# Fitting an antibody to a charged face of a PaaI family thioesterase

A surface rich in glutamate and lysine is comfortable in water, so a binder must compensate for the water it displaces. This site on a PaaI family thioesterase from a Deltaproteobacteria bacterium poses that problem, with charged helices beside exposed backbone and a few nonpolar side chains. The binder is an antibody Fv. Nothing here has been made or measured: all structures and outcomes are computed.

Target: MPEENREEEFEKIAEALSESPYYKHLGMKIVKIRDKSSEAHLVLGAEHKNIWNTIHGGAVASLLDSTCGSSLYSMLDTDEGAITVDLRVNYLAPPREGLMIGKGKFVHRTRNLAWSEAEAYDNDGKLVARAQAIHRIIKRDWGK

Starting design: VH: QVQLKQSDAELVKPGASVKISCKASGYNFAFFRTHWVKQKPEQGLDWIGYIRASDGTIKYNEKFKDKVTLTADKSSSTASMHLNSLTSEDSAVYFCKRITNVNSYWGQGTTLTVSS VL: DILMTQSHKFMSTSVGDRVSITCKASQDVRGYVAWYQQKPGRSPKVLIYSALVRATGVPDRFTGSGSGTDFTLTISNVQSEDLTDYFCQQDYNSPDTFGVGTKLELK

The two are predicted to dock like this:
């Protein structure tokens, strides 16, 4: 069963994810993990741009994948992790430089699979993209 | 409430050693990094390093590696910084702090004065 | 080490004005920048983290902006209690490093 009072463990997980090389490379942090929900931040700048000087869709997808995955932790046992097996992104508006906010929601889990959704907003609160994700649940040591 | 309470100001002689402590409350001390920062008047802030008691992880700024030893005691929720071979260059205010992804909590500071 | 440069040690302003304090990193820090306020005799207080996000309890007259190497703390409608010291800090690469600070003074 999920443990509702795991807030400090979730904070530890958020910090560990945010210190990983890919998150640091992108400028991405998981800022909140709660019961069935998550929030992540990505600071978009020149390094996220494509050849047309607009924000690469892959940066938005990275935020949405991470936000979806982090929304799962309230529904995982302490020895479980998740790896993405499907991510579907709908790009709804052009992303802009500055803060992009991912808001994630757990949807459903079986023994081996988890479903989640996420939305990406710009700093003005405009919806930029949404995603659905499926993760495979695996055994993991989260002790670091 | 998250709180970091530091030990009292110290007046010490050159060549001595000193221990500055930082007692945490209001959170699970061992799970999170405790950082240390040095502030000299008019010279700004220097990051010293951090310790995390849960797994024993310690990281030092290379400039302090031979001056400072960081320890932590889970049972008392206390991080400590040991400074050796004190000189006047070690006179400063020293802070401990806890950083989260969304906030930063600082101790009140400990003034160290190294004087003959 | 990543050098954080605040180009002005002192800035003069008036209550009610808008002021911008700048900070330049010697390399791209991926938005891993915090802004601190420090009043005399007190410990620093975080205002902004991740370059852009206001910390809890910080008045909305404080805003952070910038990316890459160039970062700005803007104070709109300056209040008398805002006339104090401000530092930027990066925590992208070890060691963490700080700007030398900018003191905001009454004009």
């Amino acid at each position: 069963m999920p443990e509702e009072n795991r807030e400090e463990e979730f904070e530890k997980i958020a910090e560990a994810l945010s210190e990983s090389p890919y998150y640091k490379h992108l400028g991405m942090k998981i800022v909140k993990i709660r019961d069935k929900s998550s929030e992540a931040h990505l600071v978009l700048g020149a390094e996220h741009k494509n050849i047309w000087n607009t924000i690469h869709g892959g940066a938005v997808a990275s935020l949405l994948d991470s936000t979806c995955g982090s929304s799962l932790y309230s529904m995982l046992d302490t020895d479980e992790g998740a790896i993405t097996v499907d991510l579907r992104v709908n790009y709804l508006a052009p992303p802009r430089e500055g803060l992009m906010i991912g808001k994630g929601k757990f949807v459903h889990r079986t023994r081996n699979l988890a479903w989640s959704e996420a939305e990406a907003y710009d700093n003005d609160g405009k919806l930029v993209a949404r995603a659905q994700a499926i993760h495979r649940i695996i055994k993991r040591d989260w002790g670091k | 409430q998250v709180q970091l309470k530091q030990s009292d100001a110290e007046l010490v002689k050159p060549g001595a050693s000193v221990k500055i402590s930082c007692k945490a409350s209001g959170y699970n001390f061992a799970f999170f990094r405790t950082h240390w920062v040095k502030q000299k008047p008019e010279q700004g802030l220097d990051w010293i390093g951090y310790i995390r008691a849960s797994d024993g992880t310690i990281k030092y700024n290379e400039k302090f590696k031979d001056k400072v030893t960081l320890t932590a005691d889970k049972s008392s929720s206390t991080a400590s910084m040991h400074l050796n071979s004190l000189t006047s260059e070690d006179s400063a205010v020293y802070f401990c702090k806890r950083i989260t992804n969304v906030n930063s909590y600082w101790g009140q500071g400990t003034t160290l004065t190294v004087s003959s | 080490d990543i050098l954080m440069t605040q180009s002005h040690k002192f800035m003069s302003t008036s209550v009610g004005d808008r002021v911008s304090i700048t900070c330049k990193a010697s390399q791209d820090v991926r938005g891993y920048v915090a802004w601190y306020q420090q009043k005399p005799g007190r410990s620093p207080k975080v205002l902004i983290y991740s370059a852009l996000v206001r910390a809890t309890g910080v008045p909305d007259r404080f805003t952070g902006s910038g990316s890459g190497t160039d970062f700005t703390l803007t104070i709109s409608n300056v209040q008398s209690e805002d006339l104090t010291d401000y530092f930027c800090q990066q925590d992208y690469n070890s060691p963490d490093t700080f700007g030398v600070g900018t003191k905001l003074e009454l004009k």

H: and L: mark the antibody's heavy and light chains, and unprefixed residues belong to the target. Numbering is sequential along each chain. Each variant is built on and compared with the working design, the best so far.

## 1. What does H:F31L+H:R33K do?

Predicted affinity rises, and both CDR-H1 mutations enter the working design. H:F31 rests against E8 and K12 on a target helix, whereas leucine only grazes K12. Lysine keeps the salt bridge that H:R33 makes with E19 but gives up the accompanying packing. These reduced contacts do not explain the gain.

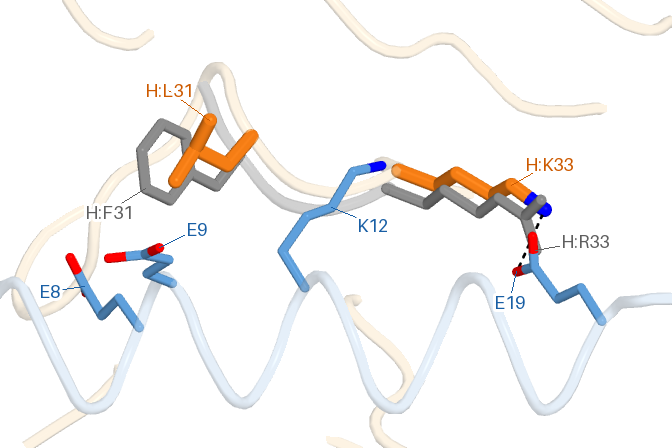
H:F31L+H:R33K beside E8, K12 and E19, with old side chains gray, new ones orange and target residues blue. These views use one predicted model apiece and draw its polar contacts as dashes; the text follows the consensus of the predictions, so the two can differ.

## 2. How does H:Y27L+H:R52T+L:G31D fare?

Predicted affinity falls sharply, so the variant is dropped. Beforehand, H:Y27 brushes E8, H:R52 in CDR-H2 has no lasting contact, and L:G31 in CDR-L1 just reaches V43. The variant has no reliable modelled pose. Aspartate may fit poorly beside nonpolar V43, although either heavy-chain mutation could also be responsible.

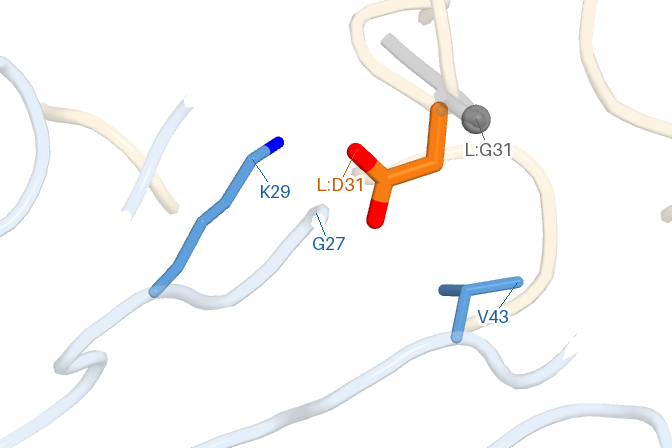
L:G31D with G27, K29 and V43.

## 3. What follows from H:F32T+L:Y92D?

The result is a large fall in predicted affinity, and the working design stands. The H:F32 ring lies against E11, K12 and E15, while L:Y92 in CDR-L3 meets K24 through packing and a hydrogen bond from its own backbone. The variant cannot be placed with confidence. Exchanging two rings for small polar groups plausibly removes useful contact surface.

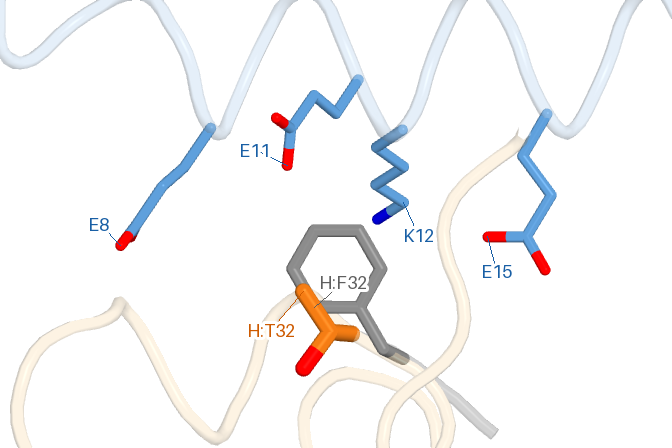
H:F32T with E8, E11, K12 and E15.

## 4. What is the effect of H:N101T+L:Y32F?

Predicted affinity stays about level, and neither mutation is kept. In CDR-H3, threonine retains asparagine's hydrogen bond to the I30 backbone but loses the S18 bond and K29 packing. In CDR-L1, phenylalanine still covers K24, G27 and K29, without the hydroxyl that bonds to the Y23 and M28 backbone. H:F32 also loses contact with E15. The missing hydrogen bonds may do little more than repay the cost of displacing water.

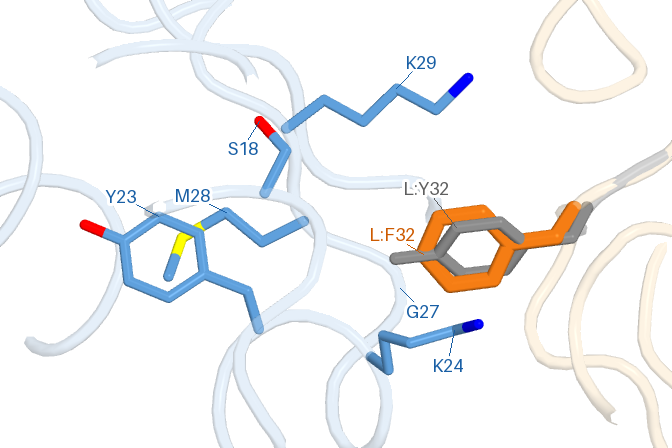
L:Y32F among Y23, K24, G27, M28 and K29.

## 5. What happens with H:F32N+H:R98N?

Predicted affinity falls steeply, and the pair is discarded. The mutations remove the ring that covers E11, K12 and E15 and the CDR-H3 arginine that forms a salt bridge with E11. No dependable pose emerges. Short, neutral asparagine probably replaces neither function, though the two losses cannot be separated.

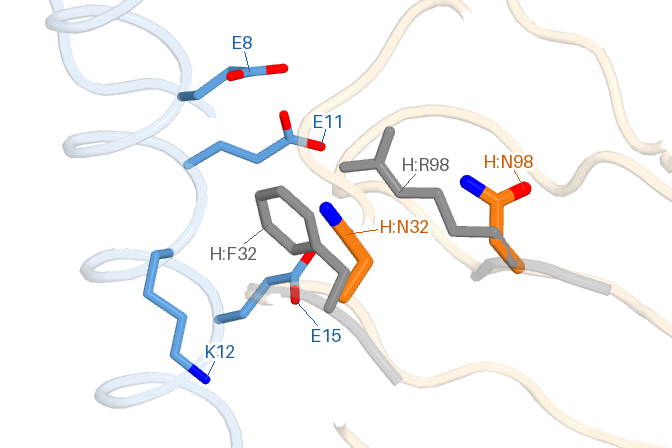
H:F32N+H:R98N, overlaid on the working design's pose, near E11, K12 and E15.

## 6. Where does H:K33S+L:Y92R lead?

There is little change in predicted affinity, so the working design remains. Serine loses the E19 salt bridge and finds no steady partner. Arginine gives up tyrosine's contacts with K24 and instead hydrogen-bonds to that residue's backbone. Either the salt bridge matters little or the arginine offsets its loss.

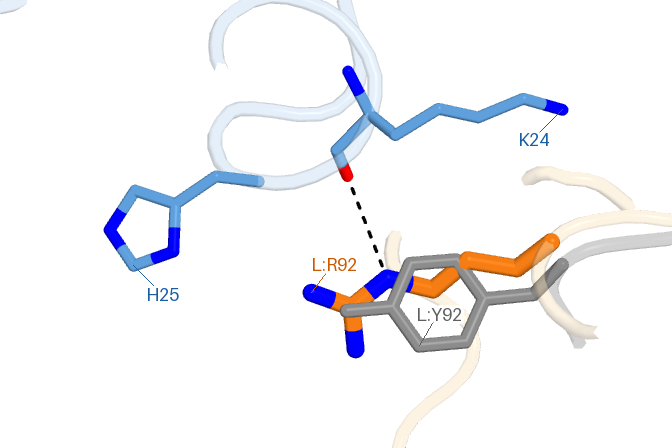
L:Y92R beside K24 and H25.

## 7. What comes of H:R98N+L:G31Y+L:Y92E?

Predicted affinity falls a long way, and none of the three is retained. The variant removes the charge that pairs with E11, adds a bulky ring near V43 and replaces the tyrosine lying against K24. Its pose is too uncertain to read new contacts from. Each position has already figured in a large loss, so the cause remains open.

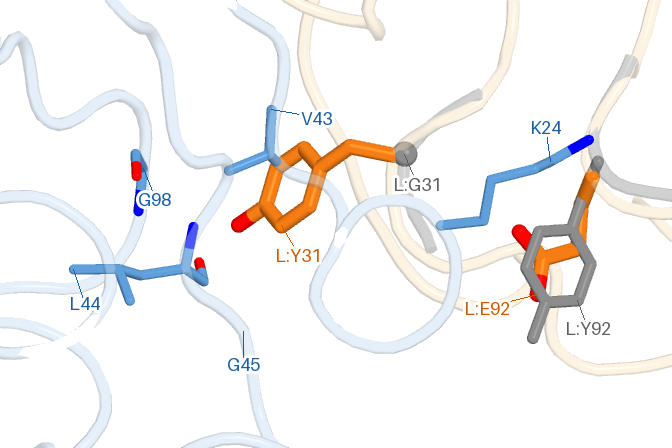
L:G31Y+L:Y92E, overlaid on the working design's pose, with K24, V43, L44 and G45.

## 8. How does H:I99D+L:R30I compare?

Predicted affinity is essentially unchanged, and the variant is set aside. H:D99 in CDR-H3 only skims E15, as isoleucine does. In CDR-L1, L:I30 preserves the packing against E47 but cannot make arginine's hydrogen bond to the H25 backbone. Elsewhere, H:R98 gains a salt bridge with E15 and L:Y32 loses its bond to M28, so gains and losses may cancel.

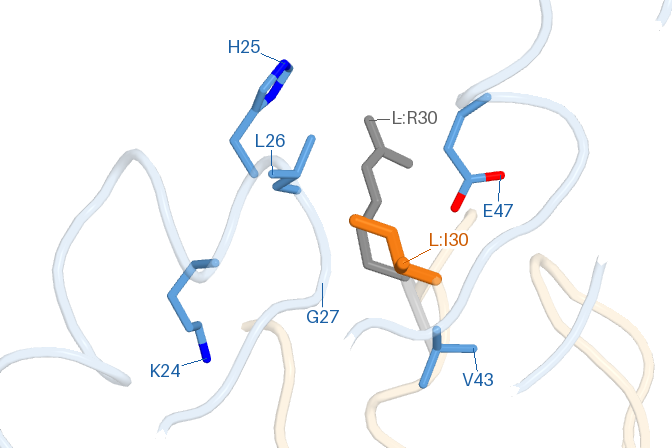
L:R30I with H25, L26, G27 and E47.

## 9. What does H:N101T+H:V102T+L:Y92R bring?

Predicted affinity rises, making this the working design. H:T101 keeps the I30 backbone bond and trades the S18 bond and K29 packing for contact with E15. H:T102 sits against V31, as the similarly shaped valine does. L:R92 replaces tyrosine's K24 contacts with hydrogen bonds to the backbone of both K24 and H25.

Arginine's reach and multiple donors suit exposed carbonyls, which may help here. However, H:N101T and L:Y92R each appear earlier in neutral variants, and H:V102T is not tried alone, so the credit belongs to the combination.

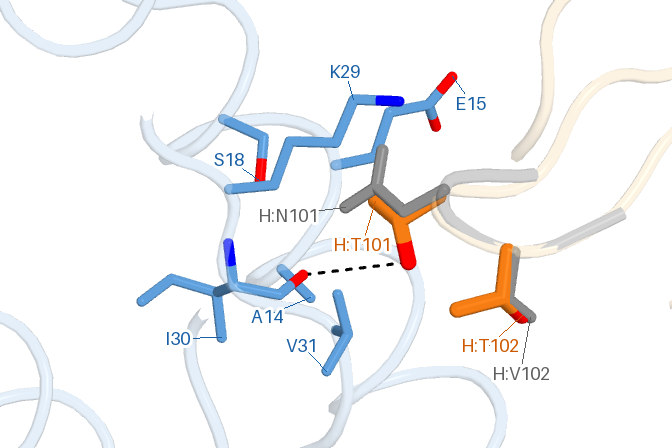
H:N101T+H:V102T beside E15, S18, K29, I30 and V31.

## 10. How does the design respond to L:V29I+L:Y32F?

Its predicted affinity falls, and the pair is left behind. Neither valine nor isoleucine at L:29 steadily touches the target. L:F32 again keeps the ring's packing and loses the Y23 and M28 bonds, while L:R30 shifts its packing from H25 to G27. The lost bonds may matter here, or the larger isoleucine may disturb CDR-L1.

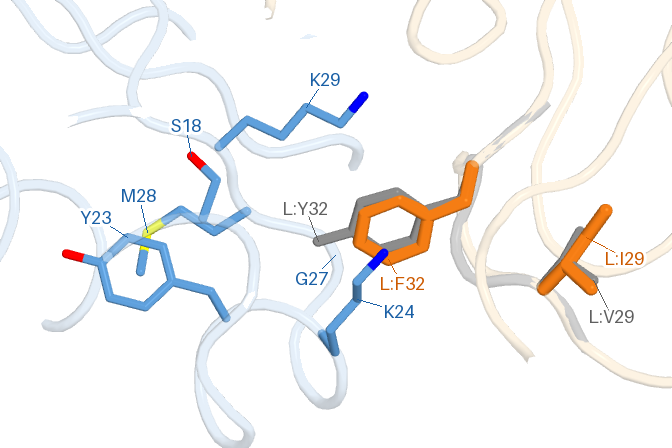
L:V29I+L:Y32F with Y23, K24, G27, M28 and K29.

## 11. What about L:Y32F+L:A55L?

Predicted affinity rises, and both mutations are carried forward. L:F32 loses the same backbone bonds but now lies against M28 as well as K24, G27 and K29. Position L:55 in CDR-L2 has no stable target contact before or after. Elsewhere, H:L31 gains packing with K12 and H:T101 with A14, while L:R30 again shifts from H25 to G27.

L:Y32F has now accompanied no change, a fall and a rise, so its context appears to matter. L:L55 may indirectly alter how the antibody sits.

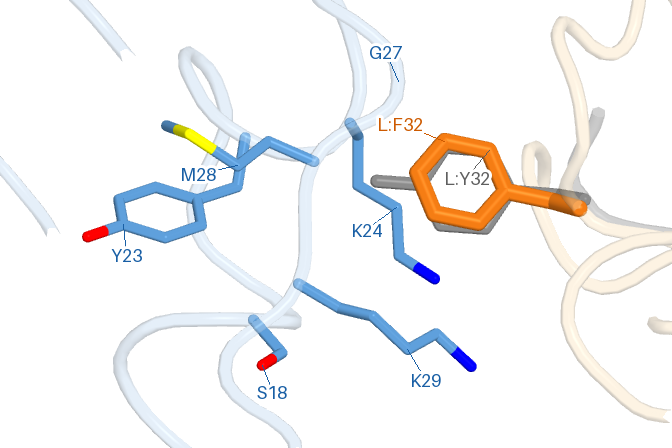
L:Y32F beside K24, G27, M28 and K29.

## 12. What results from H:L31M+L:G31A?

Predicted affinity falls sharply, leaving the working design in place. Methionine keeps leucine's K12 contact and adds a hydrogen bond from its own backbone, but loses E8. Alanine presses against V43, which glycine hardly reaches. Its neighbor L:R30 exchanges packing with L26 and G27 for a bond to the L26 backbone, and L:D28 is no longer close to like-charged E47. Even an added methyl may displace CDR-L1, though the methionine could share the blame.

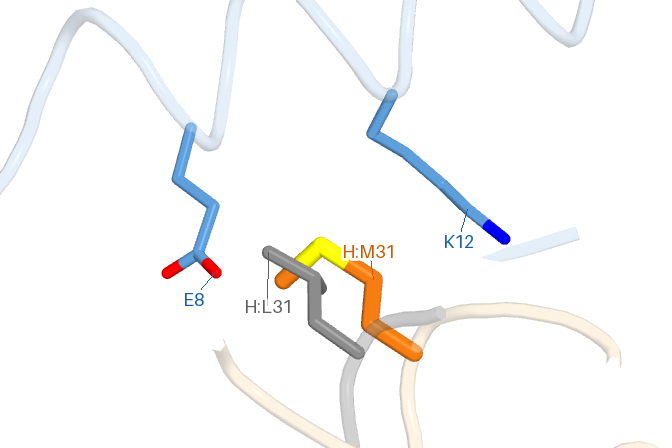
H:L31M with E8 and K12.

## 13. What does reverting with L:F32Y+L:R92Y do?

Predicted affinity falls, so L:F32 and L:R92 stay. L:Y32 recovers its bonds to Y23 and M28 but loses the M28 packing. L:Y92 rests on K24 without arginine's bonds to the target backbone. H:T101 also loses contact with A14, and L:R30 with L26 and G27. The restored bonds apparently do not cover these combined losses.

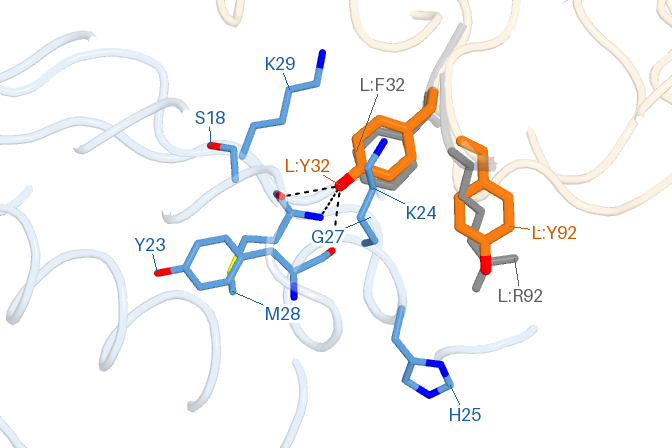
L:F32Y+L:R92Y among Y23, K24, H25, G27 and M28.

## 14. How does L:G31A+L:D91E turn out?

The fall in predicted affinity is large, and the variant is rejected. In CDR-L3, the hydrogen bond from the L:D91 backbone to K24 gives way to a glutamate salt bridge with K29. Framework residue L:Y49 gains a bond to H41, while H:L31 loses E8. As in variant 12, alanine meets V43, and L:R30 trades its L26 and G27 packing for a bond to the L26 backbone. The repetition points to L:G31A, although it is never tried alone.

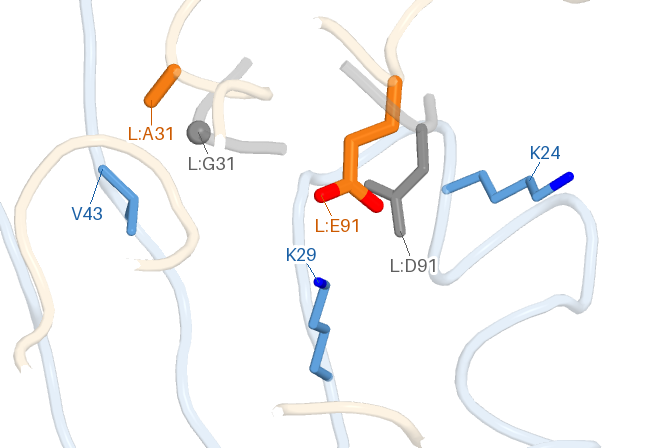
L:G31A+L:D91E with K24, K29 and V43.

## Which design is best overall?

Variant 11 comes out on top, with predicted affinity far above the start and a confidently modelled interface. It carries H:F31L+H:R33K+H:N101T+H:V102T+L:Y32F+L:A55L+L:Y92R.

Final design: VH: QVQLKQSDAELVKPGASVKISCKASGYNFALFKTHWVKQKPEQGLDWIGYIRASDGTIKYNEKFKDKVTLTADKSSSTASMHLNSLTSEDSAVYFCKRITTTNSYWGQGTTLTVSS VL: DILMTQSHKFMSTSVGDRVSITCKASQDVRGFVAWYQQKPGRSPKVLIYSALVRLTGVPDRFTGSGSGTDFTLTISNVQSEDLTDYFCQQDRNSPDTFGVGTKLELK

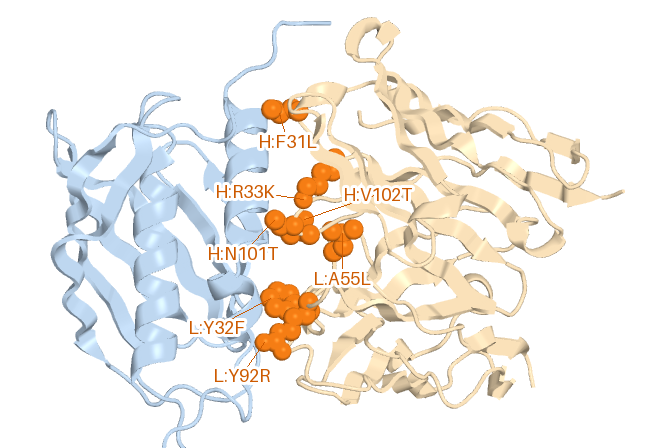
The final complex, with the target pale blue, the binder pale orange and side chains that differ from the start as orange spheres.

## What does this target want from a binder?

Along the charged helix, the predictions favor an aromatic ring at H:32 against E8, E11 and K12, leucine beside it at H:31, and arginine at H:98 paired with E11. The salt bridge from H:K33 to E19 appears more negotiable. Compact threonines at H:101 and H:102 suit the I30 backbone and V31.

On the light chain, they favor a ring at L:32 over K24 and G27 to K29, with phenylalanine preferred in the company of L:L55 and L:R92. Arginines at L:30 and L:92 supply hydrogen bonds to exposed backbone, while nonpolar L:L52 and L:V53, never varied, cover the patch around V43 and L99.

The predictions argue against replacing glycine at L:31, putting small polar residues at H:32, neutralizing H:98 or making L:92 acidic, although each warning rests on combined mutations. An added hydrogen bond or salt bridge does not ensure higher predicted affinity when the surrounding packing is lost.